Client: Our target is a DUF6898 domain-containing protein from Rhodospirillales, and the binder is an antibody Fv.

Target sequence: MAGDIDVGEVLFEFIRVGNAVKVTAFHVPTLTEISIVGARGASEAHLKLLGLKRLEYVLAKQRGEG

Starting design: VH: QVQLVQSGAEVKKPGASVKVSCKASGYTFTNHGINWVRQATGQGLEWMGGMIIIFDIIGYAQKFQGRVTMTTNTAISTAYMELSSLRSEDTAVYYCVRELPLGPLGLPTGVYDPWGQGTLVTVSS VL: QSVLTQPPSASGTPGQRVTISCSGSSSIGDDTKISWYQQLPGTAPKLLIYSNNKRPSGVPDRFSGSKSGTSASLAIGGLQSEDEADYYCAAPDDNVALLVVFGGGTRLTVL

Predicted starting complex, target first:
């Protein structure tokens, strides 16, 4: 069971939109960008994790891993 | 060989703090999660908190929020868990665990391998 | 927080097959990945099964896992005296970031 994975860099942007936060995550190695909407009161860690989960889903679909 | 080696047993008085260290070897420390799980004598396993080191994401169980701090020193591949305002019910063995990643971003799987050897913390007056 | 329920104890005789259940109607769904841990007396837990039914290197094939509906099972065939241990199921929580929920544990006695 190996854990030798090269994740690469992910950049985050958080923009308040009313009572929600638009979270944009950008995966630098693949130039893949996603956005999700989170609750304004959620912690930064929670918002980052939501963005990362969406980004991982998209990256997995690109690699045929779905 | 992947290994997590924890600091030695501690005896503390109520109200004190304890800081347990966990030295990792045999893998790239920042590419995996580190979590802390405790076990009171004769009891089950209780998740305390965890972190995704490369993304600087930390989560704590609500029960410990405000009393627990989890940190790392990546230069020496070491994780730390500090628990403050100790009570007798905090007497337990504290384990650090490596959380295995999955997928292109290496997100946490909830799978723990290996476990540290455990650190007994005894809280008594 | 979700709950995973295990029987508190199980028993078997050497050579027999034993199953340990892990149930959680709100915790176990189609996408849930269950892991199992073995804790021998006086030692740290050890990963036994991951992704519902996969064995890490070094775990004998007499240990197997399965998941169906809202329930998961660990099966131990060819029971041996060294299998006497506590067994825990675990799963990530869908609602709390990073949280892993453990079952209450099953103490297996080899008679």
């Amino acid at each position: 069971m190996a854990g030798d994975i090269d994740v690469g860099e992910v950049l985050f942007e958080f923009i308040r939109v009313g009572n929600a936060v638009k979270v944009t995550a950008f995966h630098v190695p693949t130039l893949t960008e996603i956005s999700i909407v989170g609750a304004r009161g959620a912690s930064e860690a929670h918002l980052k994790l939501l963005g990362l989960k969406r980004l991982e889903y998209v990256l997995a679909k690109q690699r045929g891993e779905g | 060989q992947v290994q997590l080696v924890q600091s030695g047993a501690e005896v503390k008085k109520p109200g004190a703090s304890v800081k347990v260290s966990c030295k990792a070897s045999g893998y790239t420390f920042t590419n995996h999660g580190i979590n802390w799980v405790r076990q009171a004598t004769g009891q089950g396993l209780e998740w305390m908190g965890g972190m995704i080191i490369i993304f600087d994401i930390i989560g704590y169980a609500q029960k410990f929020q405000g009393r627990v701090t989890m940190t790392t020193n990546t230069a020496i591949s070491t994780a730390y868990m500090e628990l403050s305002s100790l009570r007798s019910e905090d007497t337990a063995v504290y384990y650090c665990v490596r959380e295995l990643p999955l997928g292109p971003l290496g997100l946490p799987t909830g799978v723990y391998d290996p476990w540290g050897q455990g650190t007994l913390v005894t809280v008594s007056s | 927080q979700s709950v995973l329920t295990q029987p508190p104890s199980a028993s078997g005789t050497p050579g027999q097959r034993v199953t340990i259940s892990c149930s959680g109607s709100s915790s176990i769904g189609d996408d849930t990945k269950i892991s199992w841990y073995q804790q021998l007396p006086g030692t740290a837990p050890k990963l036994l099964i991951y992704s519902n039914n996969k064995r890490p290197s070094g775990v004998p094939d007499r240990f197997s896992g399965s998941k169906s509906g809202t329930s998961a099972s660990l099966a131990i065939g060819g029971l041996q005296s060294e299998d006497e241990a506590d067994y825990y199921c675990a799963a990530p929580d869908d609602n709390v970031a990073l949280l892993v929920v453990f079952g209450g544990g099953t103490r297996l006695t080899v008679l």

HC marks the binder's heavy chain and LC its light chain, each numbered sequentially. How does this design sit on the target?

Consultant: All the structures and outcomes I describe come from computational predictions of the interface, not from measurements. The heavy chain makes most of the contact. In CDR-H3, HC Pro104, Leu105 and Leu107 lie along the target's helical stretch from Leu52 to Arg63. In CDR-H2, HC Phe55 covers a nonpolar patch of target Val7, Val10 and Leu52, while HC Ile54 meets target Val7 and HC Ile57 meets target Ala45 and Lys48. In CDR-H1, HC Asn31 hydrogen-bonds to the backbone of Ile5, in the target's N-terminal loop. This design is our first template, meaning the best so far, against which a variant is judged.

Client: Is binding to the target worse or better with HC Thr28Leu and Asp56Gln?

Consultant: Neither; it is predicted to be about the same, so the template stays. HC position 28 in CDR-H1 and position 56 in CDR-H2 make no consistent contact with the target before or after. That may be why adding a nonpolar side chain and removing a charge matter so little here.

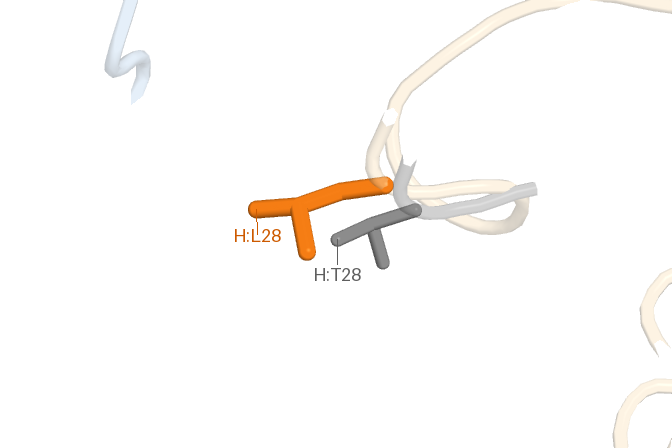
HC Thr28Leu, with no target residue near enough to draw; close-ups show the old side chain in gray, the new one in orange and target residues in blue. Dashes in these pictures mark polar contacts in a single prediction; only those that persist from model to model count as bonds in the text.

Client: What do you predict for target engagement with HC Phe55Tyr, Leu102Trp and Gly106Asp?

Consultant: Probably weaker engagement. The variant cannot be placed reliably, so its contacts are unknown. Tyrosine adds a hydroxyl to the ring that covers the nonpolar patch. In CDR-H3, HC Leu102 and Gly106 both graze target Glu56 in the template, so tryptophan brings bulk and aspartate a like charge near that acid. Any of these could be responsible.

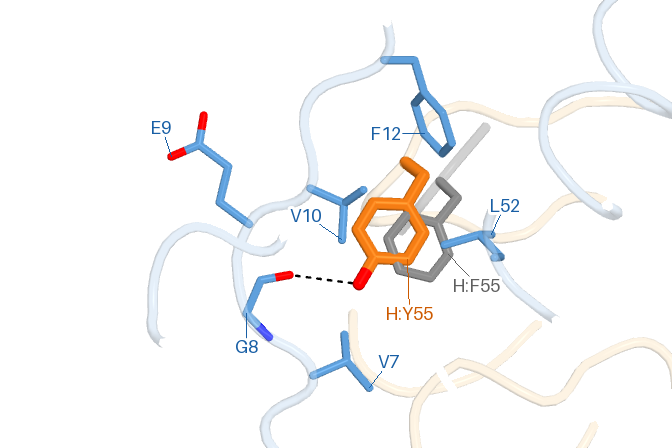
HC Phe55Tyr with target Val7, Val10, Phe12 and Leu52.

Client: Is binding diminished in the variant with HC Pro104Phe and Leu105Tyr?

Consultant: Yes, predicted binding is diminished. In the template, HC Pro104 rests against target Glu56, Leu59 and Arg63, and HC Leu105 nestles among target His27, Leu52, Leu55, Glu56 and Leu59. The variant's position is uncertain, but aromatic rings may be too large here, and losing proline may loosen the loop.

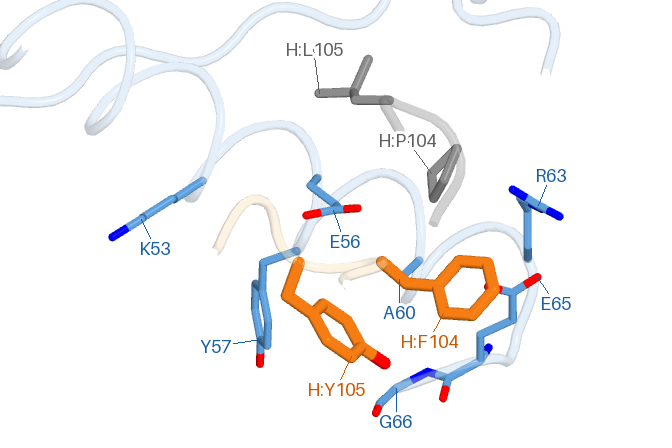
HC Pro104Phe and Leu105Tyr overlaid on the template's pose, with target Lys53, Glu56, Ala60 and Arg63.

Client: Would swapping the template for the variant with HC Ile57Leu, HC Leu107Trp and LC Pro56Leu improve our hit?

Consultant: No, it is a predicted setback. HC Leu107 normally fits against target Leu52, Lys53 and Glu56, where tryptophan could be crowded. Leucine at HC 57 changes the branching beside target Ala45 and Lys48, while LC Pro56, in CDR-L2, has no stable contact to lose. No dependable arrangement emerges, and I cannot separate the edits.

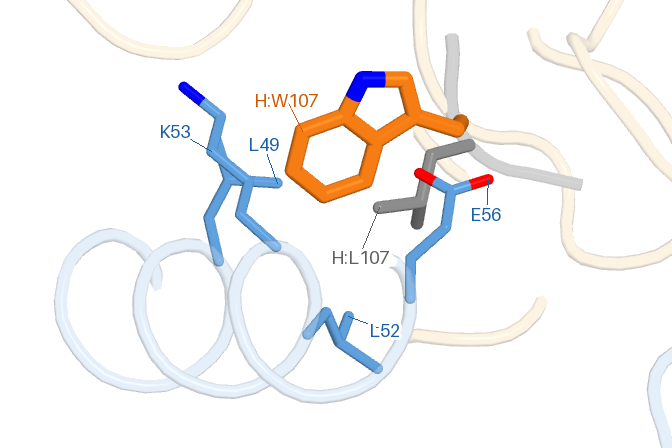
HC Leu107Trp overlaid on the template's pose, with target Leu49, Leu52, Lys53 and Glu56.

Client: Is binding worse or better with HC Asn31Phe and Leu107Lys?

Consultant: Worse, by prediction. Phenylalanine's side chain cannot make the hydrogen bond that HC Asn31 offers the backbone of target Ile5. Lysine at HC 107 could pair with target Glu56, but it also brings a positive charge near target Leu52 and Lys53. I infer this from the template, since the new contacts are unresolved.

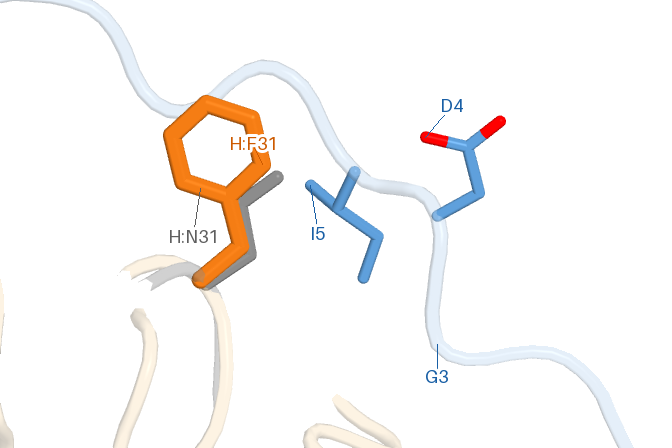
HC Asn31Phe overlaid on the template's pose, with target Gly3, Asp4 and Ile5.

Client: Predict the consequence of HC Thr28Leu, Ile54Ala and Pro101Gly for target engagement.

Consultant: Probably stronger engagement, and all three edits enter the template. HC Leu28 now lies against target Asp4 and Ile5, where threonine had no lasting contact. The smaller HC Ala54 only brushes target Val7, while HC Asn31 gains contact with that valine and a hydrogen bond to its backbone. HC position 101, in CDR-H3, stays off the target.

Thr28Leu made no such contact when paired with Asp56Gln, so its surroundings seem to matter. Perhaps the room left by alanine, or glycine's flexibility, lets the target's loop settle against CDR-H1.

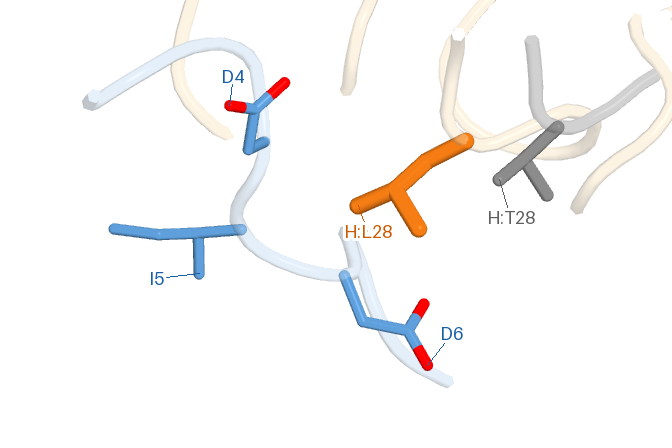
HC Thr28Leu with target Asp4, Ile5 and Asp6.

Client: Against this new template, is binding diminished with HC Asn31Phe and Phe55Val?

Consultant: Yes, it is predicted to fall sharply. The first edit removes the amide that bonds to the backbone of target Ile5 and Val7. The second leaves a side chain probably too short to span target Val7, Val10 and Leu52. The variant has no trustworthy placement, but both edits plausibly loosen the hold on the target's loop.

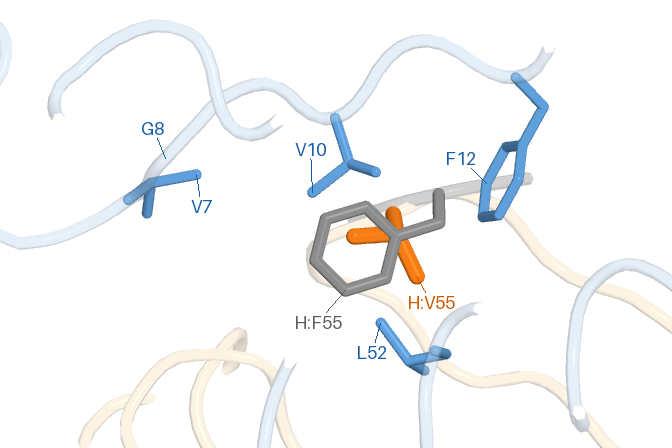
HC Phe55Val with target Val7, Val10, Phe12 and Leu52.

Client: Would adopting HC Phe55Gly, Ile58Pro and Pro104Arg improve our hit?

Consultant: No, expect a large setback. Glycine strips the ring from the nonpolar patch. HC Ile58 only skims target Ala45, but proline there could distort CDR-H2. Arginine at HC 104 trades a rigid ring for a long, positive side chain near target Arg63. These remain possibilities, because the modelled complex is unreliable.

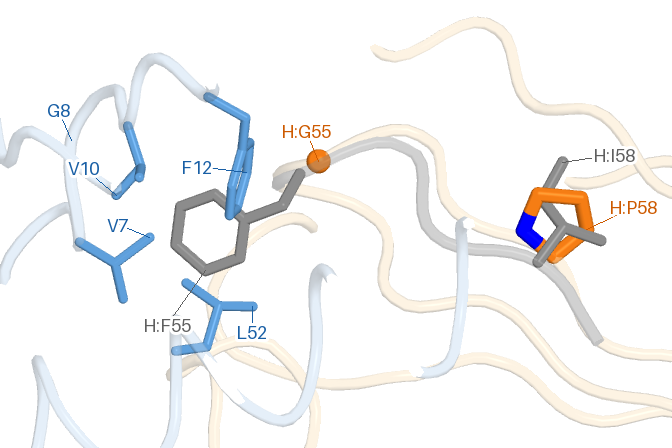
HC Phe55Gly and Ile58Pro overlaid on the template's pose, with target Val7, Val10, Phe12 and Leu52.

Client: Is binding worse or better with HC Pro104Ile and LC Ala97Tyr?

Consultant: Much worse, as computed. Isoleucine keeps HC 104 nonpolar beside target Leu59 but gives up proline's backbone constraint. LC Ala97, in CDR-L3, sits against target His46, where tyrosine may not fit. Without a clear pose for the variant, either edit could account for the loss.

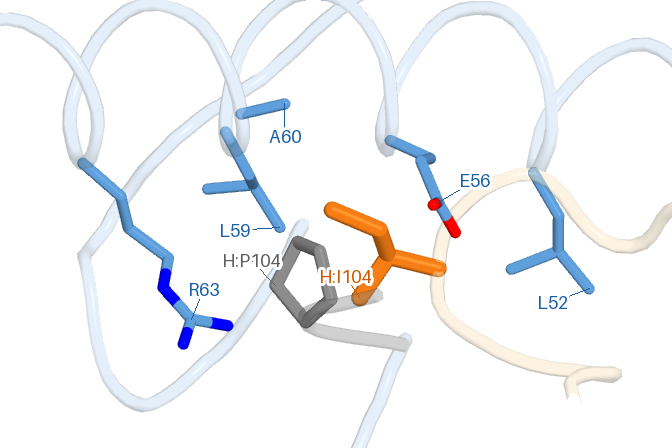
HC Pro104Ile overlaid on the template's pose, with target Glu56, Leu59, Ala60 and Arg63.

Client: What should HC Leu105His and Leu107Gly do to target engagement?

Consultant: Probably weaken it greatly. Between them, these leucines cover target Leu52, Lys53, Leu55, Glu56 and Leu59. Even the charged residues there have carbon stems that suit a nonpolar partner. Histidine is more polar and glycine has no side chain, so I suspect that cover is lost, though the new geometry is uncertain.

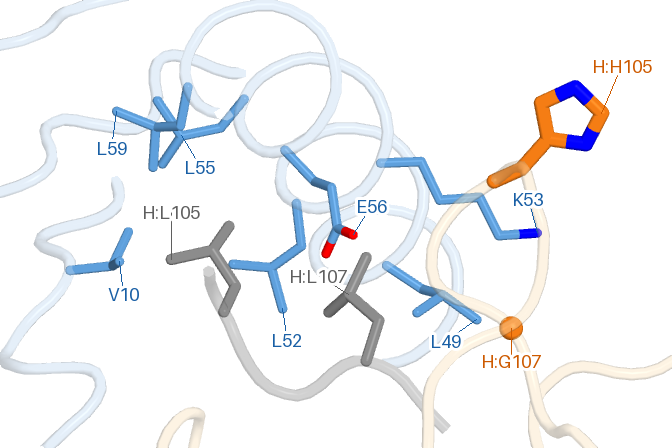
HC Leu105His and Leu107Gly overlaid on the template's pose, with target Leu52, Lys53, Leu55, Glu56 and Leu59.

Client: Is binding diminished in the variant with HC Gly106His and Thr109Asn?

Consultant: No; predicted binding is greatly enhanced, and both edits join the template. HC Gly106 only grazed target Val7 and Glu56. Histidine presses against the valine, and its backbone hydrogen-bonds to the glutamate. The backbone of HC Leu105 also gains a bond to target Glu56, whose carboxylate is a natural partner for backbone NH groups. In exchange, HC Asn31 stops packing against target Val7, and HC Leu105 leaves target Leu52.

HC position 109, also in CDR-H3, has no consistent contact either way. Histidine is therefore the likelier contributor, although this variant does not isolate it.

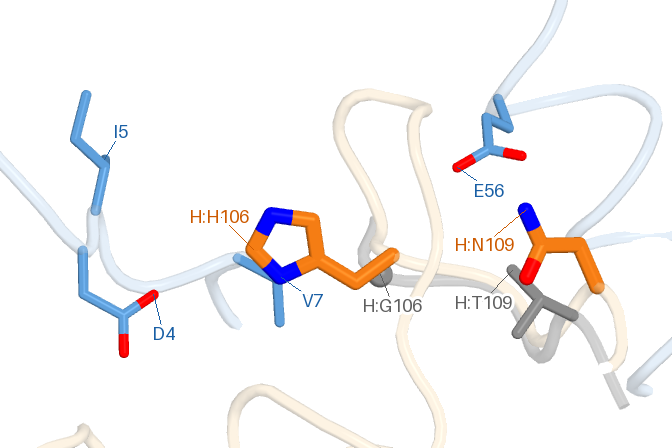
HC Gly106His and Thr109Asn with target Asp4, Ile5, Val7 and Glu56.

Client: Would swapping that template for the variant with HC Leu28Thr, Leu105Ile and His106Ser improve our hit?

Consultant: No, the prediction is a major setback. HC Leu28 lies against target Asp4 and Asp6, with its backbone bonded to Asp4, and threonine loses all of this. HC Ser106 gives up target Val7 and the bond to Glu56, and HC Asn31 loses its bond to target Val7. HC Ile105 keeps its backbone bond and trades target Leu59 for His27 and Leu52. The losses cluster on the target's loop, which may explain the drop.

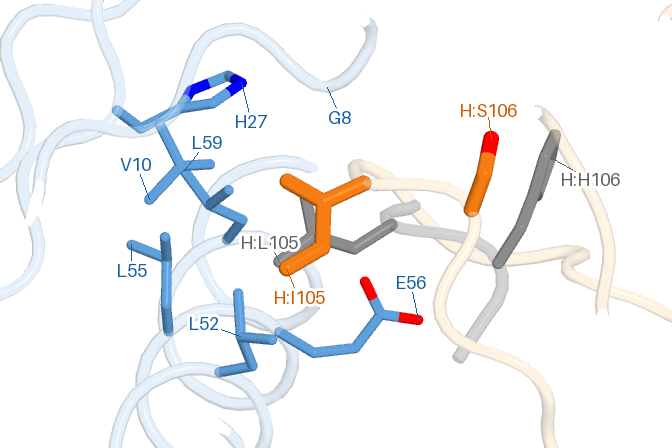
HC Leu105Ile and His106Ser with target His27, Leu52, Leu55, Glu56 and Leu59.

Client: Is binding worse or better with HC Leu105Thr and Leu107Phe?

Consultant: It is expected to be far worse. Both template leucines lie on the helix and bond through their backbones to target Glu56. Threonine is shorter and more polar, and phenylalanine is bulkier, so either might upset that fit. No credible pose is available to show which.

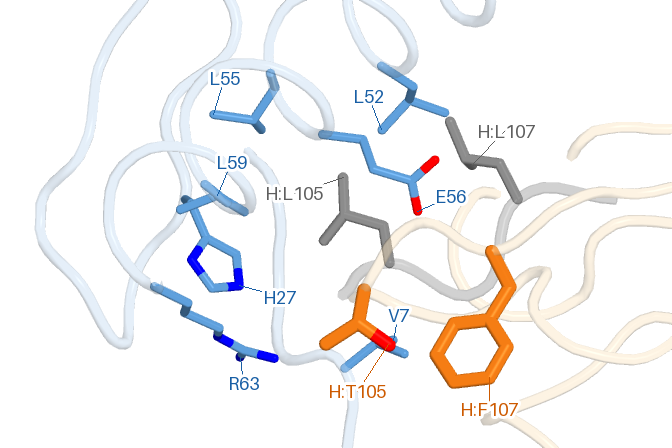
HC Leu105Thr and Leu107Phe overlaid on the template's pose, with target Leu52, Leu55, Glu56 and Leu59.

Client: Predict the consequence of HC Ala54Ile and His106Ser for engagement.

Consultant: Probably weaker engagement. HC Ile54 regains contact with target Val7, and HC Leu105 picks up target Val7 and Leu52. However, HC Ser106 merely brushes the target's loop, and the backbones at HC 105 and 106 both lose their bonds to target Glu56. HC Asn31 also loses its bond to target Val7, and HC Leu28 its contact with target Asp6. The added nonpolar contact apparently does not make up for these losses.

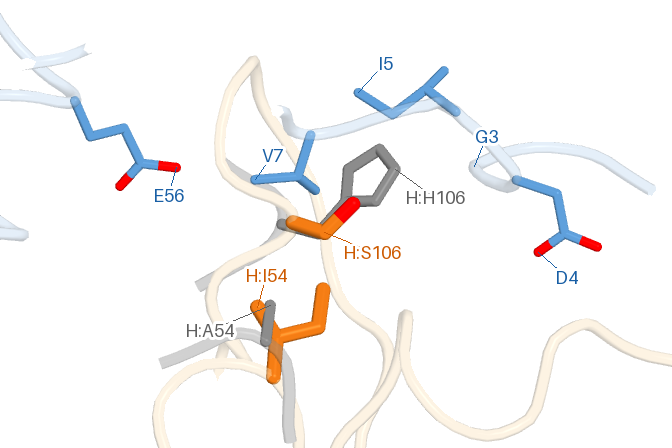
HC His106Ser and Ala54Ile with target Asp4, Ile5, Val7 and Glu56.

Client: Is binding diminished with HC Pro104Ile, Leu105Ile and His106Ser?

Consultant: Yes, modelled binding is greatly diminished. HC Ile104 still meets target Leu59, Ala60 and Arg63, and exchanges packing against Glu56 for a backbone bond to it. HC Ile105 keeps its own bond and trades target Leu59 for Leu52. HC Ser106 loses its bond to target Glu56 and hardly reaches Val7. These contacts do not fully explain so large a drop. Every variant with this serine fares worse, but it never comes alone.

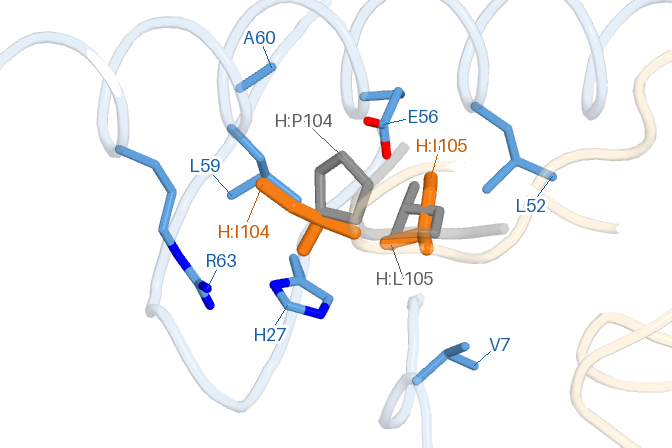
HC Leu105Ile and Pro104Ile with target Leu52, Glu56, Leu59, Ala60 and Arg63.

Client: Which design is best overall?

Consultant: The current template, carrying HC Thr28Leu, Ile54Ala, Pro101Gly, Gly106His and Thr109Asn with the light chain unchanged. It is predicted to bind far better than the start, and its interface is modelled with confidence.

Final design: VH: QVQLVQSGAEVKKPGASVKVSCKASGYLFTNHGINWVRQATGQGLEWMGGMIIAFDIIGYAQKFQGRVTMTTNTAISTAYMELSSLRSEDTAVYYCVRELGLGPLHLPNGVYDPWGQGTLVTVSS VL: QSVLTQPPSASGTPGQRVTISCSGSSSIGDDTKISWYQQLPGTAPKLLIYSNNKRPSGVPDRFSGSKSGTSASLAIGGLQSEDEADYYCAAPDDNVALLVVFGGGTRLTVL

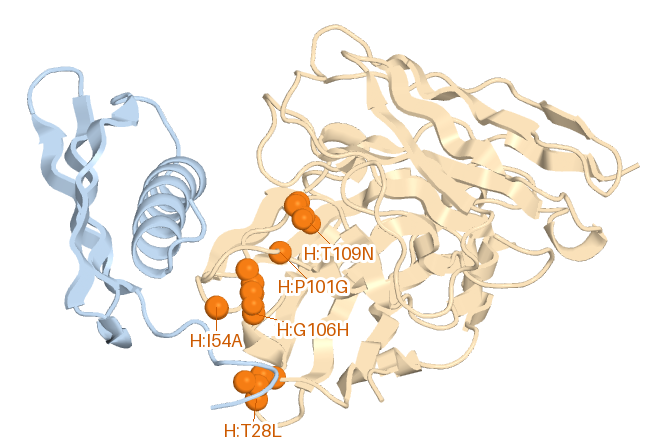
The whole final complex, with the target in pale blue, the binder in pale orange and the side chains that differ from the start as orange spheres.

Client: So what does this target want from a binder?

Consultant: The predictions favor holding its N-terminal loop and its helix together. On the loop, that means leucine at HC 28 against target Asp4 and Asp6, and a small hydrogen-bonding side chain, HC Asn31, facing the backbone of target Ile5 and Val7. HC Phe55 supplies a nonpolar ring across target Val7, Val10 and Leu52, with HC Ile57 against target Lys48.

Along the helix, they favor a compact proline at HC 104 and leucines at HC 105 and 107. HC His106 reaches target Val7, while the backbone of HC 105 to 107 bonds to target Glu56. Small residues at HC 54 and 101 may help this arrangement form.

They disfavor variants that replace HC Asn31, Phe55 or Pro104, put serine or aspartate at HC 106, or exchange the leucines at HC 105 and 107 for aromatic, polar, tiny or differently branched residues. Because the edits come in groups, each single-position preference is an inference.